# Mutating a minibinder against a ricin B lectin domain protein

The target is a ricin B lectin domain-containing protein from Lachnoanaerobaculum gingivalis: MIKPSFSSIGVSLSSASEISNGEYFFENAAGGVLTIDDYTGNGANVNITDISGLYRQMWRIEKLSDNSFKLTSMHTGKGVNVSGDGAVARENNRNVWAWEYVNDGTANWYIISDGDGWYRLICKYSGKALSVTSDENVVQRNYDSGKDQKWRIKSKASWDTEQQSQKTQEIQMGIIHIIHR

The starting design is a 73-residue minibinder: MSDDDELSEEDRKIFKKLVELFKKFKKSLKDGGDPEEARKKVRKAAEDYFRKHAKNAKQAKLFQAFMKLVDEV

In silico complex, binder last:
């Protein structure tokens, strides 16, 4: 049996293997970051919001033996999950939400470099890309290189450092403003 | 809740299921059932249904609203 375009994932997986386990924001090229709703139960929705440093915007990744990643919320510990099962979970435009993690492929993601600092996230079960709709919801969709399917991965540590630097700069500019005549 | 021609068939099925589940939950409370067990049962039934049938953000939000309503009773 000849596998479709999934064979190209193997080459990109070596690029993705450089991402260490840890805590990250996932920034979409169309704006905002991957965010879980405040609801803590199964079925909490996943969407896009402006980055602000909330735990609901922070995700733990763990690389699995098949080079896919388990992607879980720092807010609830739930996995980023394609909704449904069987053939339904392979459908285009299927909602992505948060659910108790089960290793059935619907909550496992290949993180594949596009070579310019952006990544695509490909669901192991469906082969579809994590995507953003015009109303800032998150779904899976066939990959078409759209901005809404491109993600930048920022470590929590890098974010924390940037925020401290900005705060320091704001204090310095405030002091300059006060003493300037 | 009245019939609305603009609702999708799937939305209508989900709404009917939620009404059914809520009625069973309220009946369990009226019959003297343990409130925590009744909440546990109705939440489980709603999760099982929604995991299979919900496919978009609107339906996910409806599920969350139902679960919140169960908690408030």

The site combines the target's strand residues W97 and W99 with loops carrying D37, Y39, N42, G43, G84, R94, N95 and D104. The binder meets it with helix 2, helix 3 and the loop between them.

All structures and outcomes here are computed predictions, and none comes from an experiment. Each variant is made from the running best and compared with it.

## R51L

R51L is predicted to bind more weakly than the starting design. The binder's R51, on helix 2, lies against target W99, forms a salt bridge with D104 and makes a backbone hydrogen bond with G84. Leucine is shorter and uncharged, which may suit this partly polar spot poorly. The variant has no reliable pose, so its contacts are unknown.

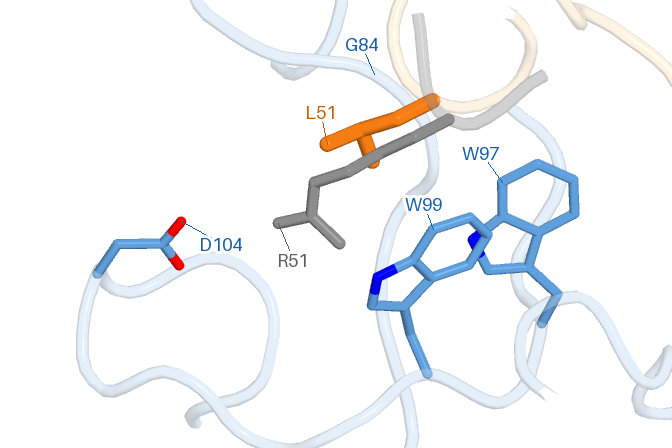
R51L near target G84, W97, W99 and D104, with the old side chain in gray, the new one in orange and target residues in blue. In every panel, a dashed line is a polar contact in that particular model; the text follows the consensus of the predictions, so the two can differ.

## Q64M

Q64M is expected to leave affinity about the same. On helix 3, Q64 rests against target Y39 and hydrogen-bonds to D37 and the G43 backbone. Methionine trades those bonds for packing against D37, Y39 and A44, and the binder's K61 loses its salt bridge to D37. The gains and losses may cancel, and the starting design stays.

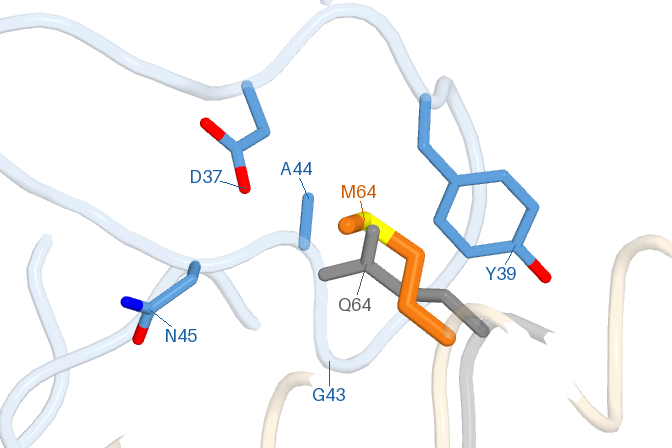
Q64M with target D37, Y39, G43, A44 and N45.

## K55G

The K55G variant is expected to be a stronger binder and becomes the running best. This loop position hydrogen-bonds to target N95, backbone to backbone, with either residue, so the contacts don't explain the gain. Glycine can adopt backbone angles that are costly for other residues and may ease the turn.

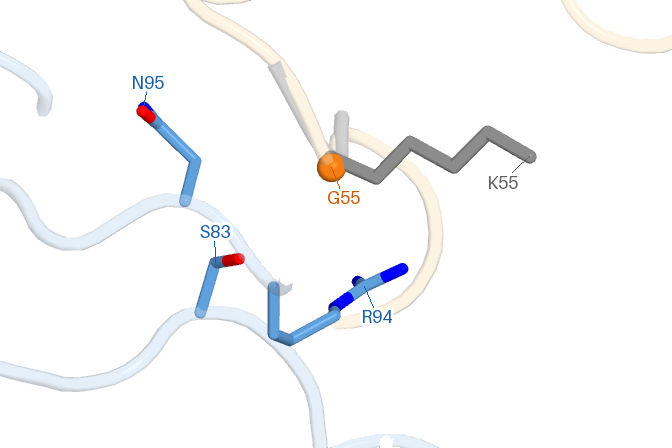
K55G with target S83, R94 and N95.

## E47I

E47I is expected to reduce affinity. The binder's E47, on helix 2, hydrogen-bonds to target N42 and sits against both N42 and W99. Isoleucine keeps only the W99 contact, and the backbone bond from binder A54 to target S83 also disappears. A branched hydrocarbon seems a poor partner for the N42 amide.

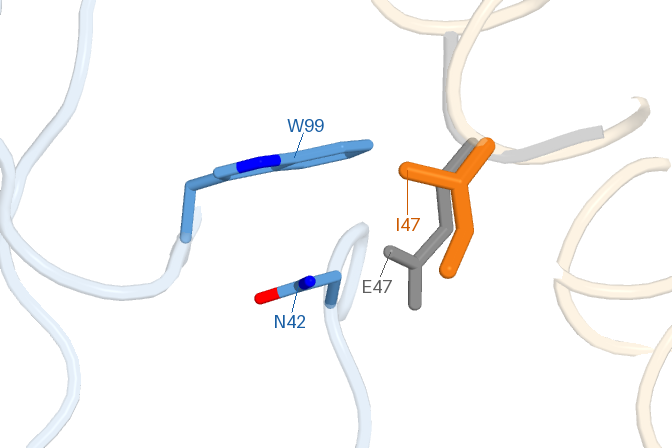
E47I with target N42 and W99.

## Q64V

With Q64V, the design is predicted to bind more tightly, so valine is carried forward alongside G55. In the running best, Q64 touches target Y39 and hydrogen-bonds to the G43 backbone; valine keeps just the Y39 contact. Since methionine made no difference, hydrophobicity alone is an unlikely explanation. A compact side chain may fit the ring better, with less flexibility to lose on binding.

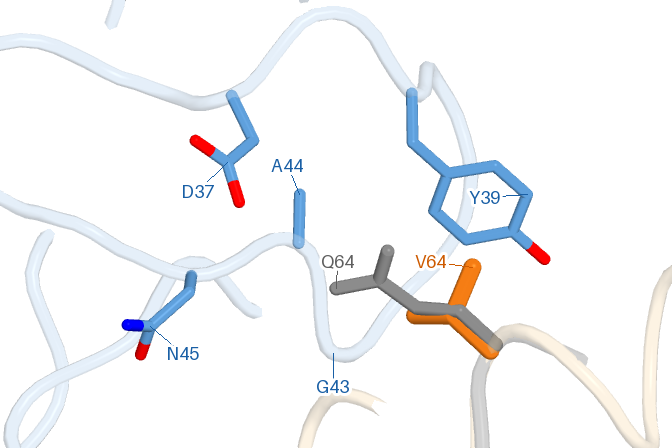
Q64V with target D37, Y39, G43, A44 and N45.

## A60S

A60S is expected to be a weaker binder. The methyl of A60, on helix 3, nestles against target W97. Serine instead touches N45 and hydrogen-bonds to the G43 backbone, while the binder loses its K52 contact with D85 and its A54 bond to S83. The new bond apparently fails to make up for the nonpolar contact with tryptophan.

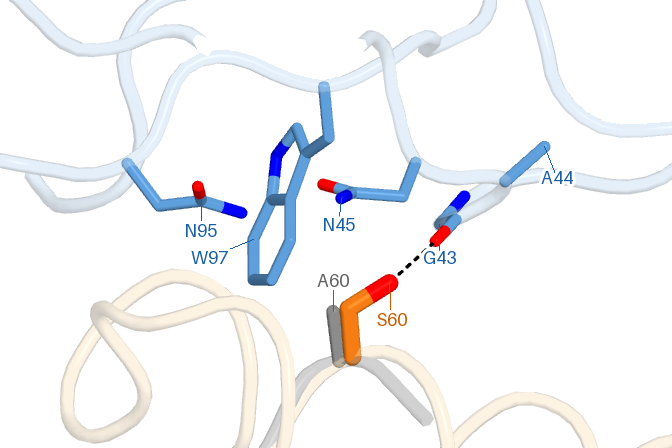
A60S with target G43, A44, N45, N95 and W97.

## F63Y

F63Y is predicted to bind far more weakly. Both rings at this helix 3 position lie against target G43 and W99, so the contacts don't account for the drop. The added hydroxyl may be crowded, or shielded from water without a bonding partner.

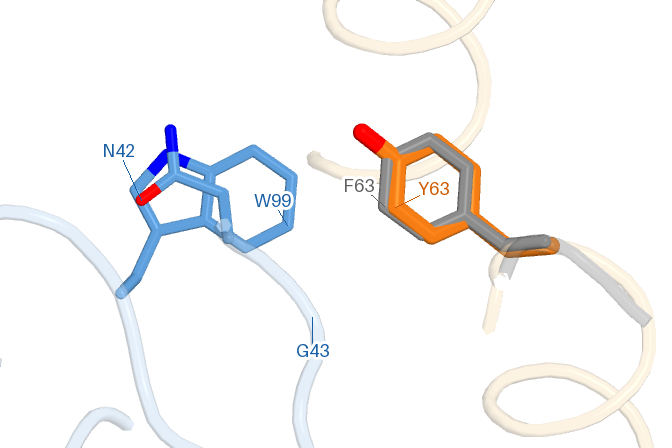
F63Y with target N42, G43 and W99.

## E47F

E47F is expected to reduce affinity sharply. Glutamate's hydrogen bond to target N42 is impossible for phenylalanine, and a rigid ring may not fit between N42 and W99. This is only an inference, as the variant yields no trustworthy binding pose.

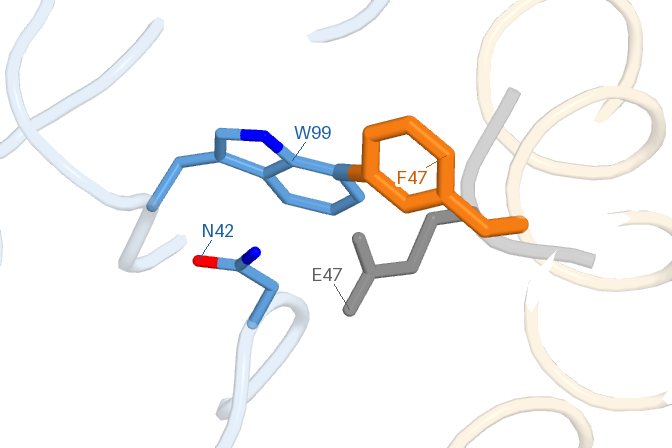
E47F with target N42 and W99.

## A60Y

The A60Y variant is expected to be a much weaker binder. Alanine sits directly against target W97, and tyrosine probably needs more room than exists there. The prediction cannot place this binder with confidence, so no specific clash can be identified.

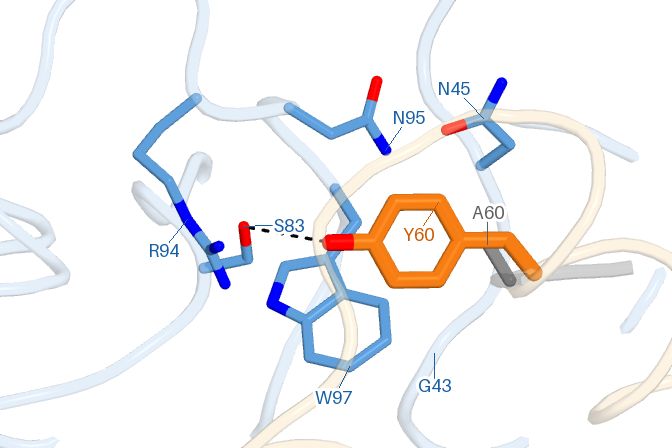
A60Y with target G43, N45, S83, R94, N95 and W97.

## N56Y

For N56Y, the prediction is much weaker binding. The binder's loop residue N56 only grazes target N95, and tyrosine brushes N93 and N95. Elsewhere, binder F63 gains contact with N42 and M67 with Y39, while K52 loses D85. These shifts don't explain so large a loss, though a bulky ring might disturb the loop's shape.

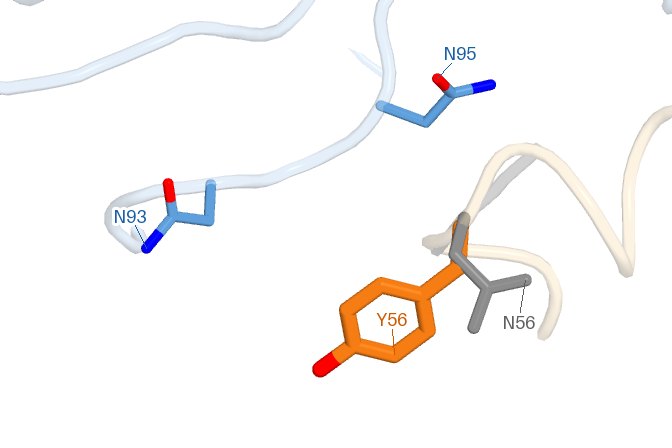
N56Y with target N93 and N95.

## E47H

E47H is predicted to bind more weakly. Histidine keeps glutamate's packing against target N42 and W99, still hydrogen-bonds to N42 and adds a bond to W99, although binder K52 loses contact with D85. Hydrogen bonding alone is therefore not enough. Taken with isoleucine and phenylalanine, this suggests that glutamate's charge or slim, flexible shape matters.

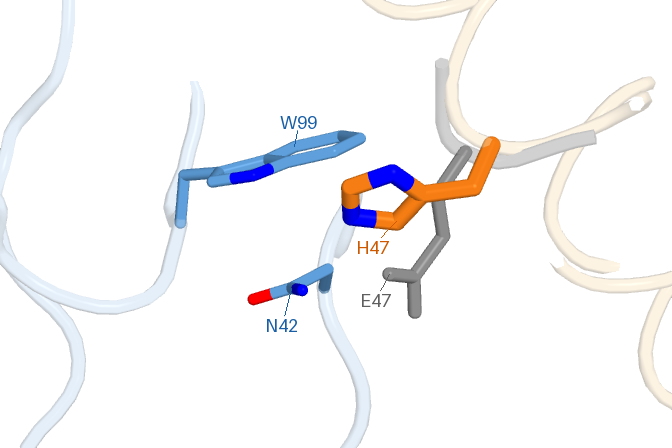
E47H with target N42 and W99.

## F63L

F63L is expected to have little effect on affinity, and F63 stays. Leucine holds on to target W99 but not G43. Binder A60 picks up N45, while the A54 bond to S83 and the K68 contact with Y39 are lost. Given the tyrosine result, this position seems to need a nonpolar side chain, though not necessarily a ring.

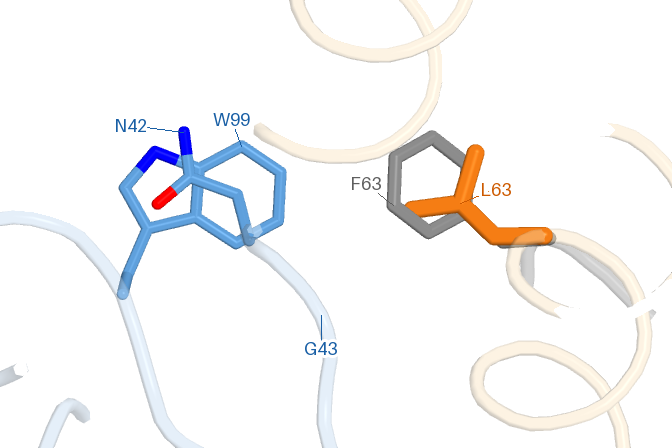
F63L with target N42, G43 and W99.

## F50M

F50M is expected to enhance affinity and joins G55 and V64 in the running best. Both residues at this helix 2 position make only marginal contact with target W97, which leaves the gain unexplained. Flexible methionine might help the binder's helices settle against each other or the target.

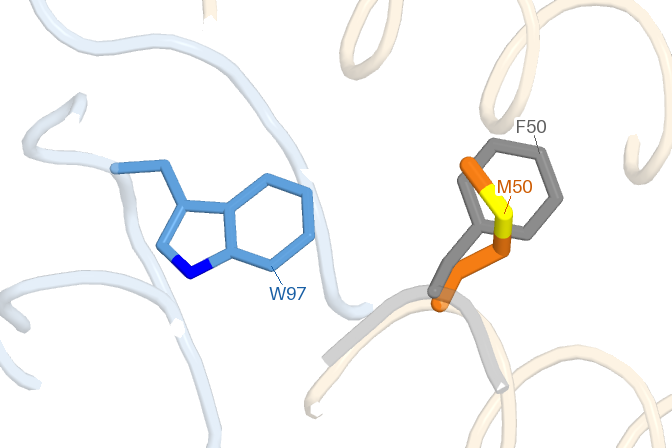
F50M with target W97.

## N56S

N56S is predicted to bind about as tightly as the running best and is not kept. Like asparagine, serine only skims target N95. The loop appears to accept either small polar residue, in contrast to tyrosine.

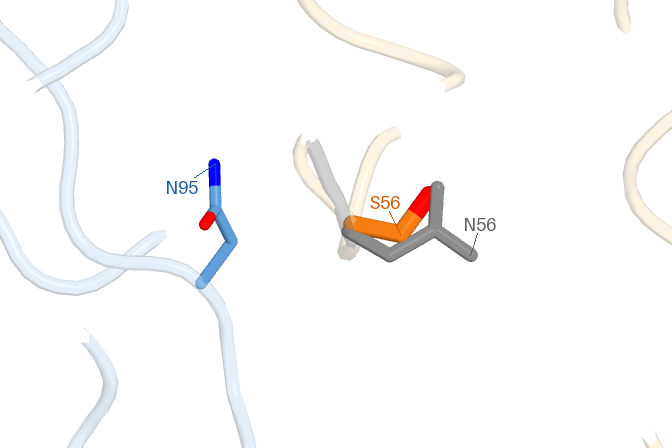
N56S with target N95.

## R51K

With R51K, predicted affinity is essentially unchanged, so arginine stays. Lysine preserves the backbone bond to target G84 and the packing against W99, but lacks the D104 salt bridge. That particular bridge looks dispensable. Considering leucine as well, the useful feature may be a long side chain with a positive tip.

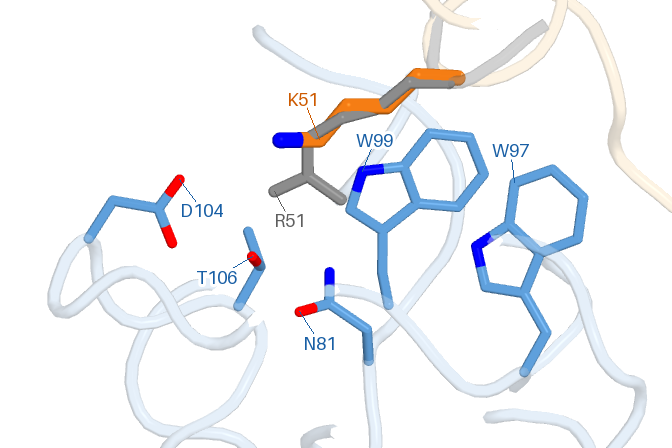
R51K with target N81, W97, W99, D104 and T106.

## V19G

V19G is expected to be neither a stronger nor a weaker binder and is set aside. This helix 1 position has no consistent target contact before or after. Glycine generally destabilizes helices, so a neutral binding prediction says little about its effect on folding.

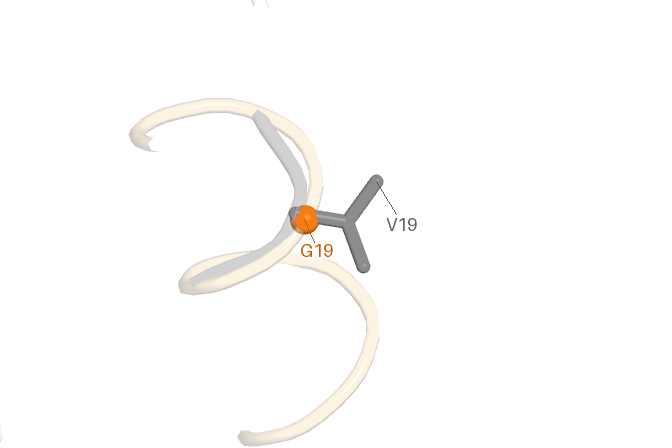
V19G, with no target residue close enough to be drawn.

## K68Y

K68Y is predicted to bind about equally well, and lysine is retained. Either residue on helix 3 leans against target Y39. An aromatic ring seems to offer no advantage over lysine's hydrocarbon stem here.

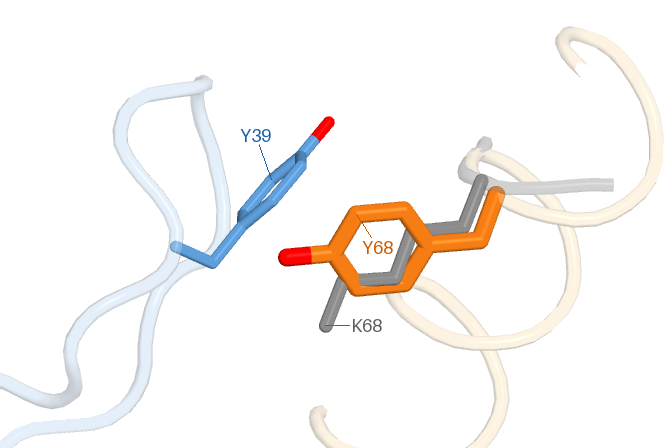
K68Y with target Y39.

## A60Y again

Made on the running best that now includes M50, A60Y is once more expected to reduce affinity greatly. Alanine here touches target N45 and W97, whereas the tyrosine variant again has no dependable pose. The repeat supports the inference that this space is too small for a ring.

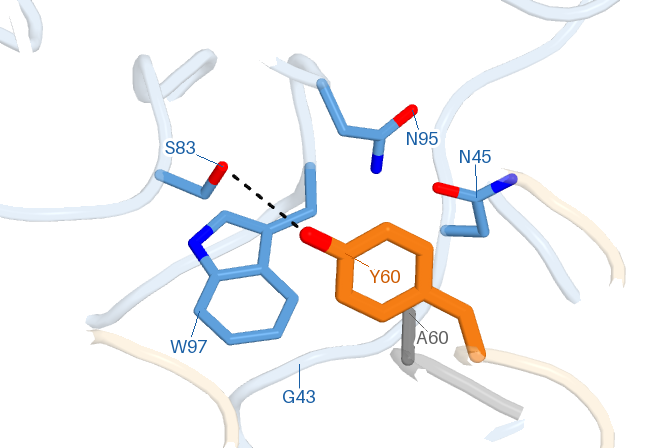
A60Y with target G43, N45, S83, N95 and W97.

## The resulting design

The overall best carries F50M, K55G and Q64V: MSDDDELSEEDRKIFKKLVELFKKFKKSLKDGGDPEEARKKVRKAAEDYMRKHAGNAKQAKLFVAFMKLVDEV

It is predicted to bind far more tightly than the starting design, and its modelled interface is confident. None of these mutations adds an obvious contact of its own, so fit and backbone shape may be behind the gains.

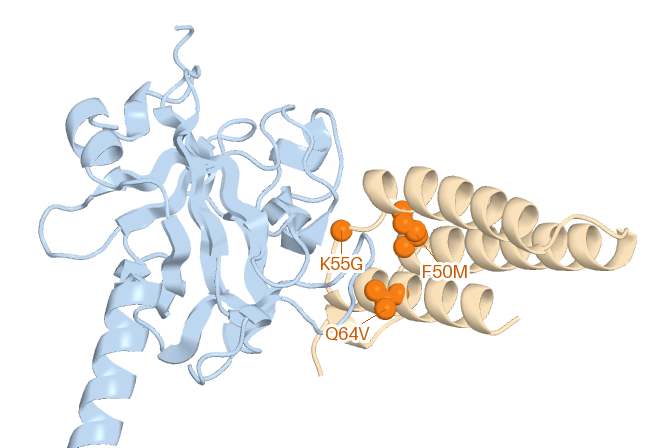
The whole final complex, with the target in pale blue, the binder in pale orange and the side chains that differ from the start as orange spheres.

## What this target wants from a binder

The predictions favor close packing around the target's W97 and W99. Target W97 is met by the binder's A54 and A60, and position 60 does best with alanine, rather than serine or especially tyrosine. Target W99 is covered by binder positions 47, 51 and 63. These favor glutamate at 47, which also bonds to N42, arginine or lysine at 51, and phenylalanine or leucine at 63.

Binder positions 51, 54 and 55 also use their backbones to hydrogen-bond to the target's loops at S83, G84, R94 and N95. Around this turn, the predictions prefer methionine at 50, glycine at 55 and a small polar residue at 56. Against target Y39, compact valine is favored at 64, while 68 accepts lysine or tyrosine. The binder's D4 lies near the like-charged target D135, a possible liability that no variant tests.

The changes to avoid are tyrosine at 56, 60 or 63, leucine at 51, and isoleucine, histidine or phenylalanine at 47. An extra hydrogen bond is not in itself a reason to keep a mutation: A60S and E47H each add one, and both are predicted to bind more weakly.